# Tuning an antibody against a CopC domain

The target is a CopC domain-containing protein from Pseudomonadota: MPTNRTLLTISAVAAALLAGTAAQAHSKLVASTPAANATVAAPARLELRYDEKLSPKSRVELFMTAAPGKAAGSPMPIGVATTLGGDARTLITKPQKPLARGSYLIAWHAIATDGDRTDGTVRFVVR

The starting binder is an antibody Fv: VH: EVQLVESGGGLVQPGGSLRLSCAASGFTFSSYSMNWVRQAPGKGLEWVANIQSKDGLAYYVDSVRGRFTISRDNAKNSLYLQMNSLRAEDTAVYYCARLISYYSSSSDNGRDYWGQGTLVTVSS VL: DIQMTQSPSTLSASVGDRVTITCRASQSIYDELAWYQQKPRKAPKLLIYKADTLQSGVPSRFSGSGSGTEFTLTISSLQPDDFATYYCQQQYNTLLTFGGGTKVEIK

The predicted pose of the binder on its target:
Amino acid sequence: MPTNRTLLTISAVAAALLAGTAAQAHSKLVASTPAANATVAAPARLELRYDEKLSPKSRVELFMTAAPGKAAGSPMPIGVATTLGGDARTLITKPQKPLARGSYLIAWHAIATDGDRTDGTVRFVVR
Amino acid sequence: EVQLVESGGGLVQPGGSLRLSCAASGFTFSSYSMNWVRQAPGKGLEWVANIQSKDGLAYYVDSVRGRFTISRDNAKNSLYLQMNSLRAEDTAVYYCARLISYYSSSSDNGRDYWGQGTLVTVSS
Amino acid sequence: DIQMTQSPSTLSASVGDRVTITCRASQSIYDELAWYQQKPRKAPKLLIYKADTLQSGVPSRFSGSGSGTEFTLTISSLQPDDFATYYCQQQYNTLLTFGGGTKVEIK
């Protein structure tokens, strides 16, 4: 069962890579999976955790920015579905189809429960 | 006050190129995402491209991706649209616009601004 | 992309009529919808944003309602100045989209 290379989930590595914690004035991204600038196997879902509770209007957009070995081009939208996790602090985003190899841009849009809005990006590569 | 003035429209043959410009004044241009919106004669509005203020990322409607390039020069308060491989269906009035961007980092107070448009005609 | 379906495409009405225009999104956009008015040879003018918030300087006969996927622009008593084409626009995604437009003709 947990032979699934939970060590590969290097979620601990992703957590260790929280050096990407941004100094935002409002909702701050405190963890991401994939971690910022990580190269990972195609994730089945993306997780973005914040330092405060979010409104369900918060959302995540996903774009492919480069095919493997190519320079970045115009972002191509990838179909995703986003839900707010049970702690109301985590945006859970599932691609509608498995992610191909390439470079990706997560554009996140956090809305706090008082309506305050913050946005940002996370980049990663699928090997 | 806020002004957006487009220029560079004209008549061009299919397969040709054209560069549109938009001069902005009356606001801190570098703080706002900017858009091009077009309208073919007798037709509706179509969003064409956006360039973000923060990271300079550019986004395009599918029909122009790979042919059009949006860019900005914040020192000149100017927005550009380089249009290559033009087709008859690109014929339209092109508007420069600062649209209400829910996800912009800047406060827009629920206001948008549009230029008066510049006509691009793609015809043999 | 989020498709916006606007109806009717053309509508004829008399001064004083109540006019209703509808807009449907292909997926939930919550309240992230704007309504624009456009007169011939002019740039569009914002009327309503956030589905129901009237832009400053817009007459109170204009109102917006709806959320999720279904939205309505209402003109409670049509005036001669209201002859124009109206567009909805979703503002939920980075890739913005407009409805096809509704031309309101004064009968």

The site spans a strand surface, with charged R59, E61, R117 and D119 near hydrophobic F63 and L105, plus loop residues K57 and S74 to P77. Antibody residues carry HC (heavy chain) or LC (light chain) and are numbered sequentially along each chain; unprefixed residues are the target's.

Every structure and outcome here is a computer prediction, with no binding measured. Each step mutates the parent, the best design so far.

## Step 1

HC K54 (CDR2) salt-bridges D119, HC Y103 (CDR3) hydrogen-bonds to R59 and touches H109, and LC D31 (CDR1) salt-bridges K57.

Q: How do HC K54->R, HC Y103->Q and LC D31->Q affect the predicted favourability of binding?

A: It drops sharply. No reliable pose emerges, perhaps because three polar contacts are disturbed at once.

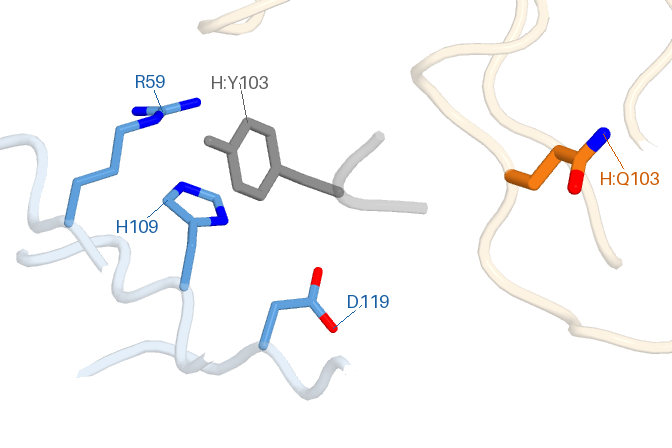
HC Y103->Q on the parent's pose near R59, H109 and D119, with the old side chain gray, the new one orange and target residues blue. Throughout, dashed lines are the polar contacts of just the one model drawn; the discussion ignores those that don't recur across predictions.

## Step 2

HC Y102 rests on R117, which LC E32 salt-bridges. LC Y30 and LC D31 contact K57.

Q: With only HC Y102->D, LC Y30->M, LC D31->E and LC E32->A changed, would predicted binding stay the same?

A: No, it would fall steeply, and the placement becomes uncertain. Alanine cannot keep the salt bridge to R117, which may contribute.

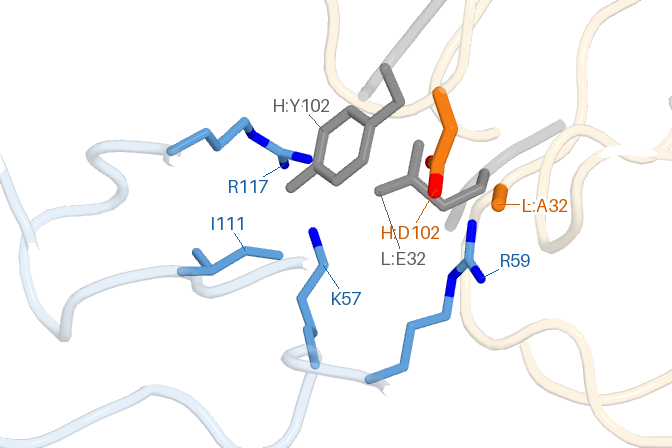
HC Y102->D and LC E32->A on the parent's pose, near K57, R59, I111 and R117.

## Step 3

HC G110 has no stable target contact. LC Y92 (CDR3) lies against R59 and hydrogen-bonds to it through the backbone.

Q: Do HC G110->Y and LC Y92->F improve predicted binding?

A: No, it gets much worse, with no dependable pose. Replacing a flexible glycine with a bulky ring may distort HC CDR3.

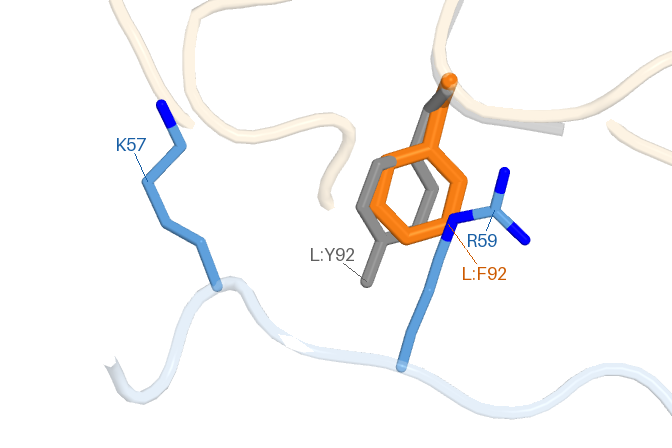
LC Y92->F on the parent's pose, beside K57 and R59.

## Step 4

In HC CDR2, HC G56 makes no lasting contact, while HC L57 leans on L105.

Q: Should we expect weaker predicted binding from HC G56->N with HC L57->V?

A: Yes, predicted binding is much weaker. The model cannot place this variant confidently. Valine stays hydrophobic, so the loss of glycine's backbone freedom is one suspect.

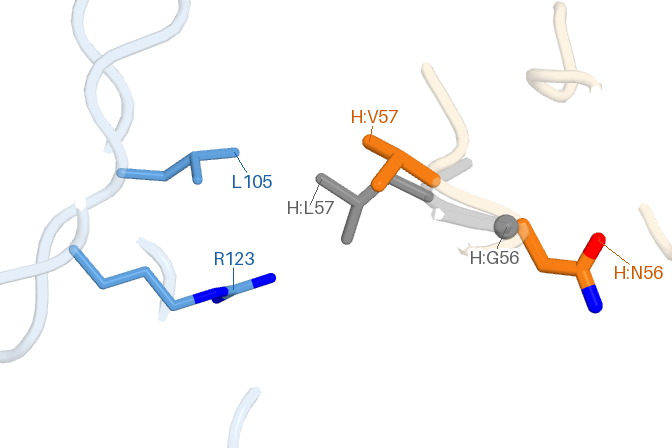
HC L57->V and HC G56->N on the parent's pose, near L105 and R123.

## Step 5

HC Y103 contacts R59 and H109, and LC D31 pairs with K57.

Q: What do HC Y103->I and LC D31->Q do to the computed favourability of binding?

A: It plunges, and no clear pose remains. An aromatic ring and a negative charge vanish together, and either could matter.

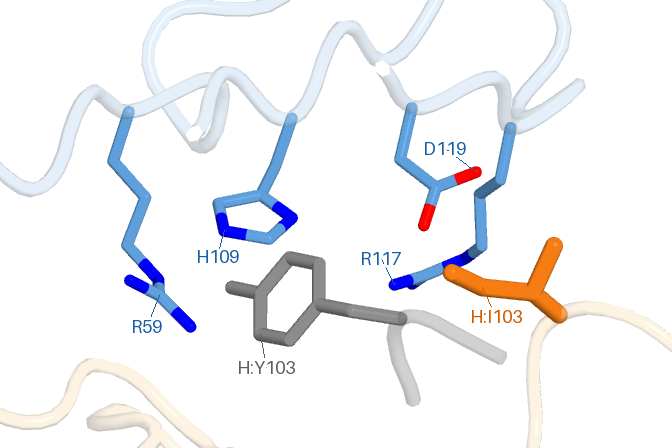
HC Y103->I on the parent's pose, among R59, H109, R117 and D119.

## Step 6

HC Y102 sits against R117, and LC D31 offsets the charge of K57.

Q: If HC Y102->F and LC D31->L were the only differences, would modelled binding hold steady?

A: No, it would decrease greatly, leaving the pose in doubt. Every variant mutating LC D31 has fared badly, though always alongside other mutations.

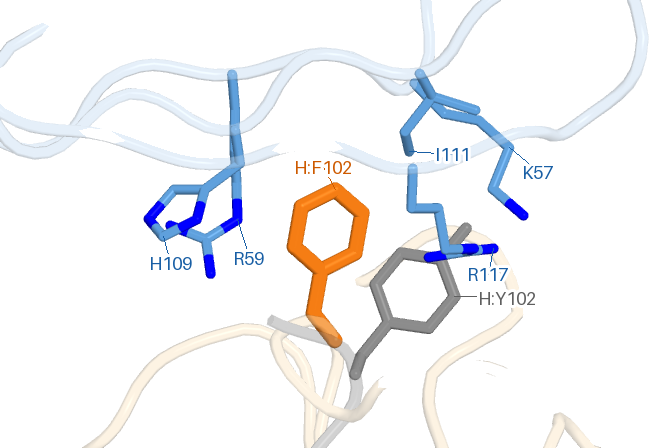
HC Y102->F on the parent's pose, near K57, R59, H109, I111 and R117.

## Step 7

HC Y59 covers F63 and P75, and HC Y102 touches R117.

Q: Do HC Y59->G and HC Y102->S help predicted binding?

A: No, it worsens. The serine hydrogen-bonds to R117, but the glycine holds nothing. The antibody shifts, gaining contacts with T121, F63 and P75 while LC T94 loses its backbone bond to E61 and LC L95 leaves P77. The missing ring over F63 is a plausible cause.

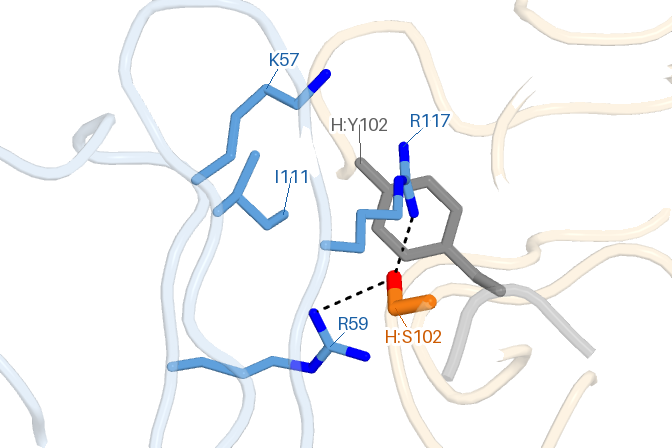
HC Y102->S with K57, R59, I111 and R117.

## Step 8

HC K54 pairs with D119, HC N109 has no steady partner, and LC Y92 meets R59.

Q: Would we anticipate poorer modelled binding from HC K54->N, HC N109->Y and LC Y92->F?

A: Yes, modelled binding is poorer. There is no trustworthy pose to inspect, but neutral asparagine cannot salt-bridge D119, a possible cost.

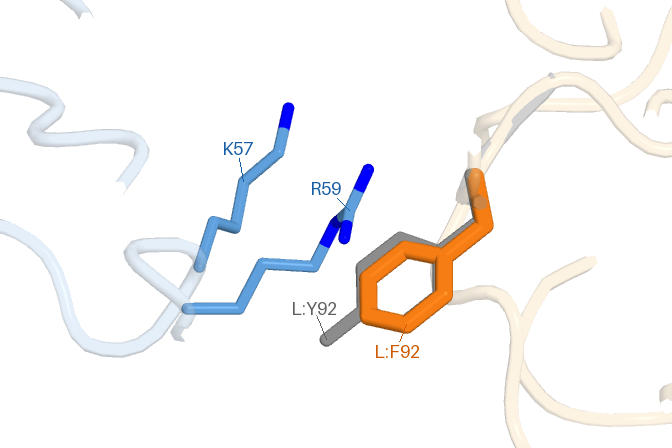
LC Y92->F on the parent's pose, next to K57 and R59.

## Step 9

HC L57 touches L105, and HC Y103 lies against R59 and H109.

Q: How does predicted binding favourability respond to HC L57->I and HC Y103->H?

A: It goes far down. Both swaps look mild, and without a settled pose, contacts cannot explain the loss.

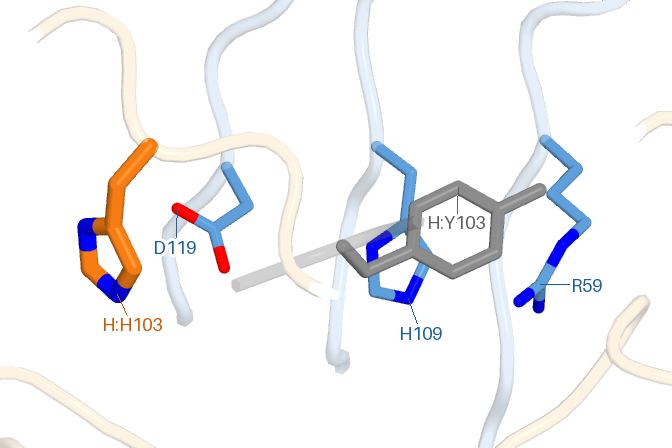
HC Y103->H on the parent's pose, near R59, H109 and D119.

## Step 10

HC Y103 hydrogen-bonds to R59, whereas LC D52 (CDR2) has no regular contact.

Q: Would HC Y103->D and LC D52->N leave computed binding unchanged?

A: No, it would decline sharply, with no convincing pose. Aspartate might seem suited to R59, but it gives up the ring's broad surface and puts a negative charge near D119.

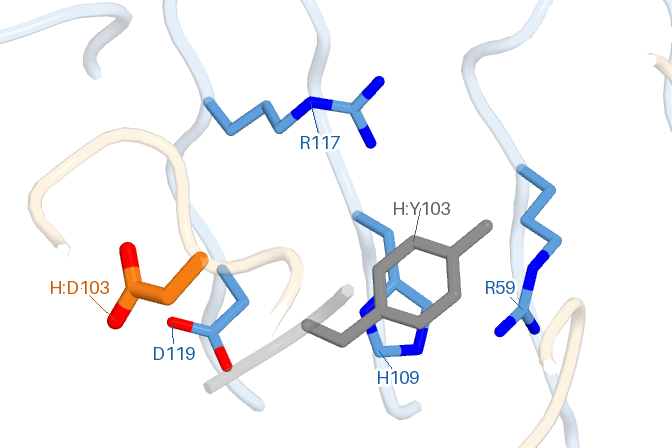
HC Y103->D on the parent's pose, among R59, H109, R117 and D119.

## Step 11

LC Y30 rests on K57 and hydrogen-bonds to the P56 backbone. LC Y92 contacts R59, and LC N93 grazes R59 and E61.

Q: Do LC Y30->D, LC Y92->F and LC N93->R strengthen predicted binding?

A: Yes, and this becomes the parent. LC R93 lies against E61, LC F92 stays on R59, and LC D30 only brushes K57. LC E32 gains a salt bridge to R59 as LC D31 loses its own to K57, so that pairing appears dispensable. Better charge matching around R59 and E61 may explain the gain. LC Y92->F also appeared in two losing variants, so its own effect is unclear.

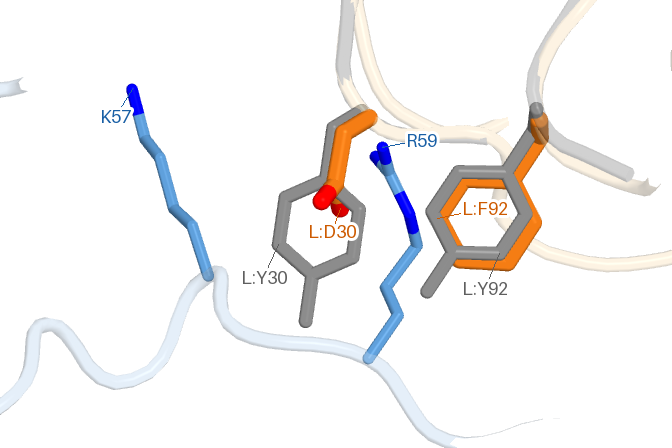
LC Y92->F and LC Y30->D near K57 and R59, with the old binder laid onto the new pose.

## Step 12

HC A58 skims P75, and LC D30 skims K57.

Q: Is the variant with HC A58->L and LC D30->E expected to bind less well?

A: Yes, it is predicted to bind far less well. Yet LC E30 salt-bridges R59, HC R65 gains a hydrogen bond to the P75 backbone, and HC L58 lightly touches S74 and P75. These contacts do not account for the drop.

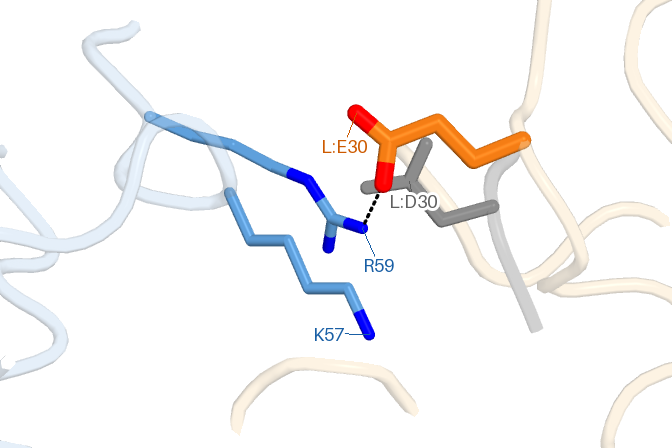
LC D30->E with K57 and R59.

## Step 13

HC Y59 covers F63 and P75, while HC Y102 now only grazes R59 and R117.

Q: Where do HC Y59->M and HC Y102->P take the predicted favourability of binding?

A: A long way down. Methionine keeps both partners and HC L57 picks up P75, but proline hardly reaches H109, R117 or D119, and LC L95 loses P77. Proline may constrain the loop, or methionine may fit less well than a flat ring.

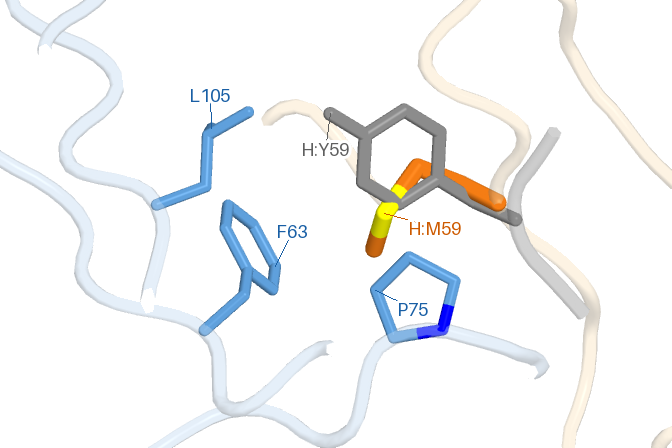
HC Y59->M with F63, P75 and L105.

## Step 14

HC F29 (CDR1) has no stable target contact, and HC L57 meets L105.

Q: With just HC F29->L and HC L57->V, would modelled binding remain the same?

A: No, it would increase, and both mutations carry forward. HC V57 keeps L105, HC L29 stays off the target, HC D55 gains a hydrogen bond to T121, and LC R93 slips off E61. A subtle loop adjustment may be responsible. The same valine was in step 4's losing variant, so context seems to matter.

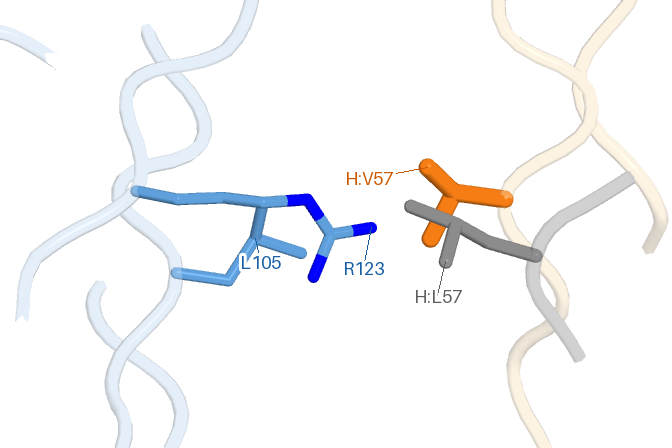
HC L57->V with L105 and R123.

## Step 15

Neither HC S53 nor HC I100 holds onto the target.

Q: Do HC S53->K and HC I100->W make predicted binding better?

A: No, it is much worse, and the pose is unresolved. Tryptophan's bulk at the base of HC CDR3 could disturb the loop.

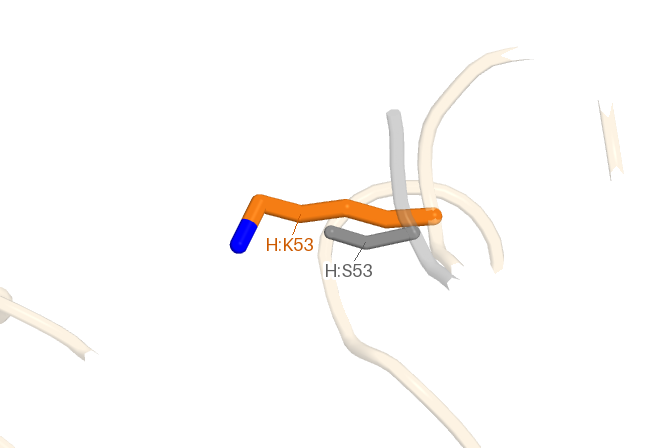
HC S53->K on the parent's pose, with no target residue close enough to draw.

## Step 16

HC S33, HC S53, HC Y102 and HC R111 all lack steady target contacts in this parent.

Q: Would we anticipate weaker predicted binding from HC S33->N, HC S53->K, HC Y102->W and HC R111->K?

A: No, predicted binding improves, giving a new parent. Of the four, only HC W102 engages the target, against R59 and I111. HC K54 also settles against D119, while HC D55 loses its bond to T121. The large indole plausibly reaches surface that smaller residues miss, though it is not tested alone. HC K53's presence here points suspicion at HC W100 in step 15.

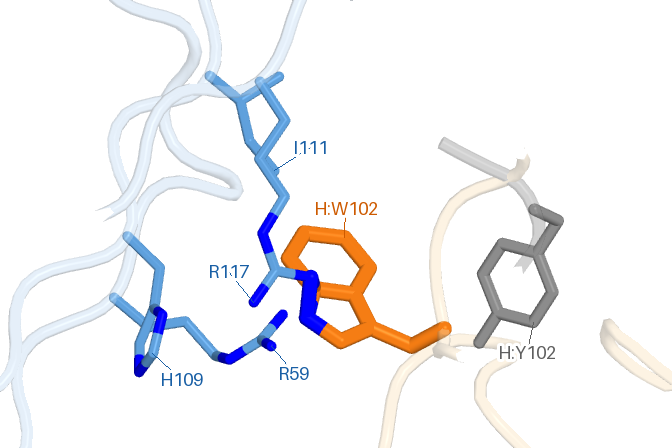
HC Y102->W near R59, H109, I111 and R117, with the old binder laid onto the new pose.

## Step 17

HC Y103 now rests on R117 and hydrogen-bonds to D119. LC Q91 has no persistent contact.

Q: How do HC Y103->F and LC Q91->Y affect the computed favourability of binding?

A: It goes up, and both are kept. HC F103 lies along R117, T118 and D119, while LC Y91 makes no steady contact. Given the earlier losses with glutamine, isoleucine, histidine and aspartate, the six-membered ring may matter more than the hydroxyl.

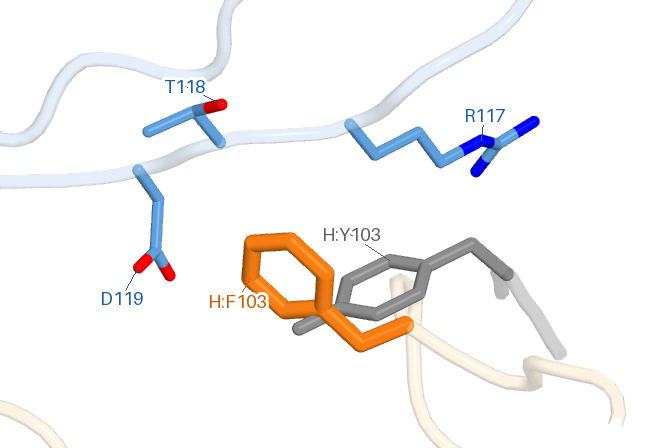
HC Y103->F with R117, T118 and D119.

## What this target wants

The best design combines steps 11, 14, 16 and 17. It has a confidently modelled interface and is predicted to bind far better than the start.

Its sequence is: VH: EVQLVESGGGLVQPGGSLRLSCAASGFTLSSYNMNWVRQAPGKGLEWVANIQKKDGVAYYVDSVRGRFTISRDNAKNSLYLQMNSLRAEDTAVYYCARLISWFSSSSDNGKDYWGQGTLVTVSS VL: DIQMTQSPSTLSASVGDRVTITCRASQSIDDELAWYQQKPRKAPKLLIYKADTLQSGVPSRFSGSGSGTEFTLTISSLQPDDFATYYCQQYFRTLLTFGGGTKVEIK

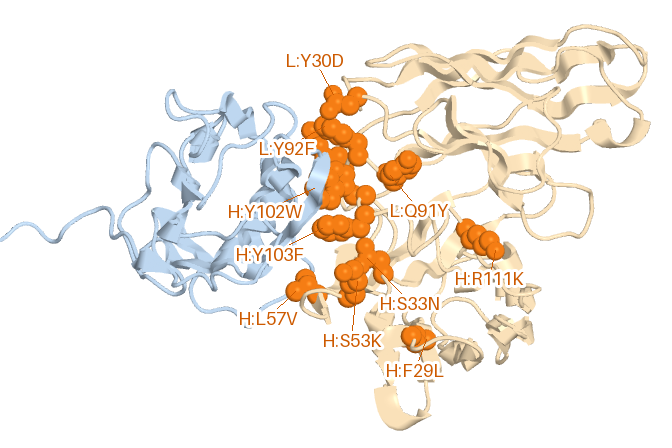
The final complex, target pale blue and binder pale orange, with side chains that differ from the start as orange spheres.

The predictions favor aromatic rings against the target's arginines: HC W102 across R59, H109, I111 and R117, HC F103 along R117 to D119, and LC F92 on R59. For the hydrophobic patch they favor nonpolar surface, with HC Y59 on F63 and P75, LC L95 on F63, and HC V57 on L105. Framework residues HC Y60 and HC R65 meet the loop around S74.

Complementary polar groups complete the modelled interface. Positive HC K54 pairs with D119, negative LC E32 pairs with R117, and LC T94 hydrogen-bonds to E61, which LC R93 touches again in the final design.

The predictions lean against removing those salt bridges, dropping the rings at HC 59, HC 102 or HC 103, replacing the loop glycines HC G56 and HC G110, or adding bulk at HC 58 and HC 100. Since mutations always came in groups, each preference is an inference.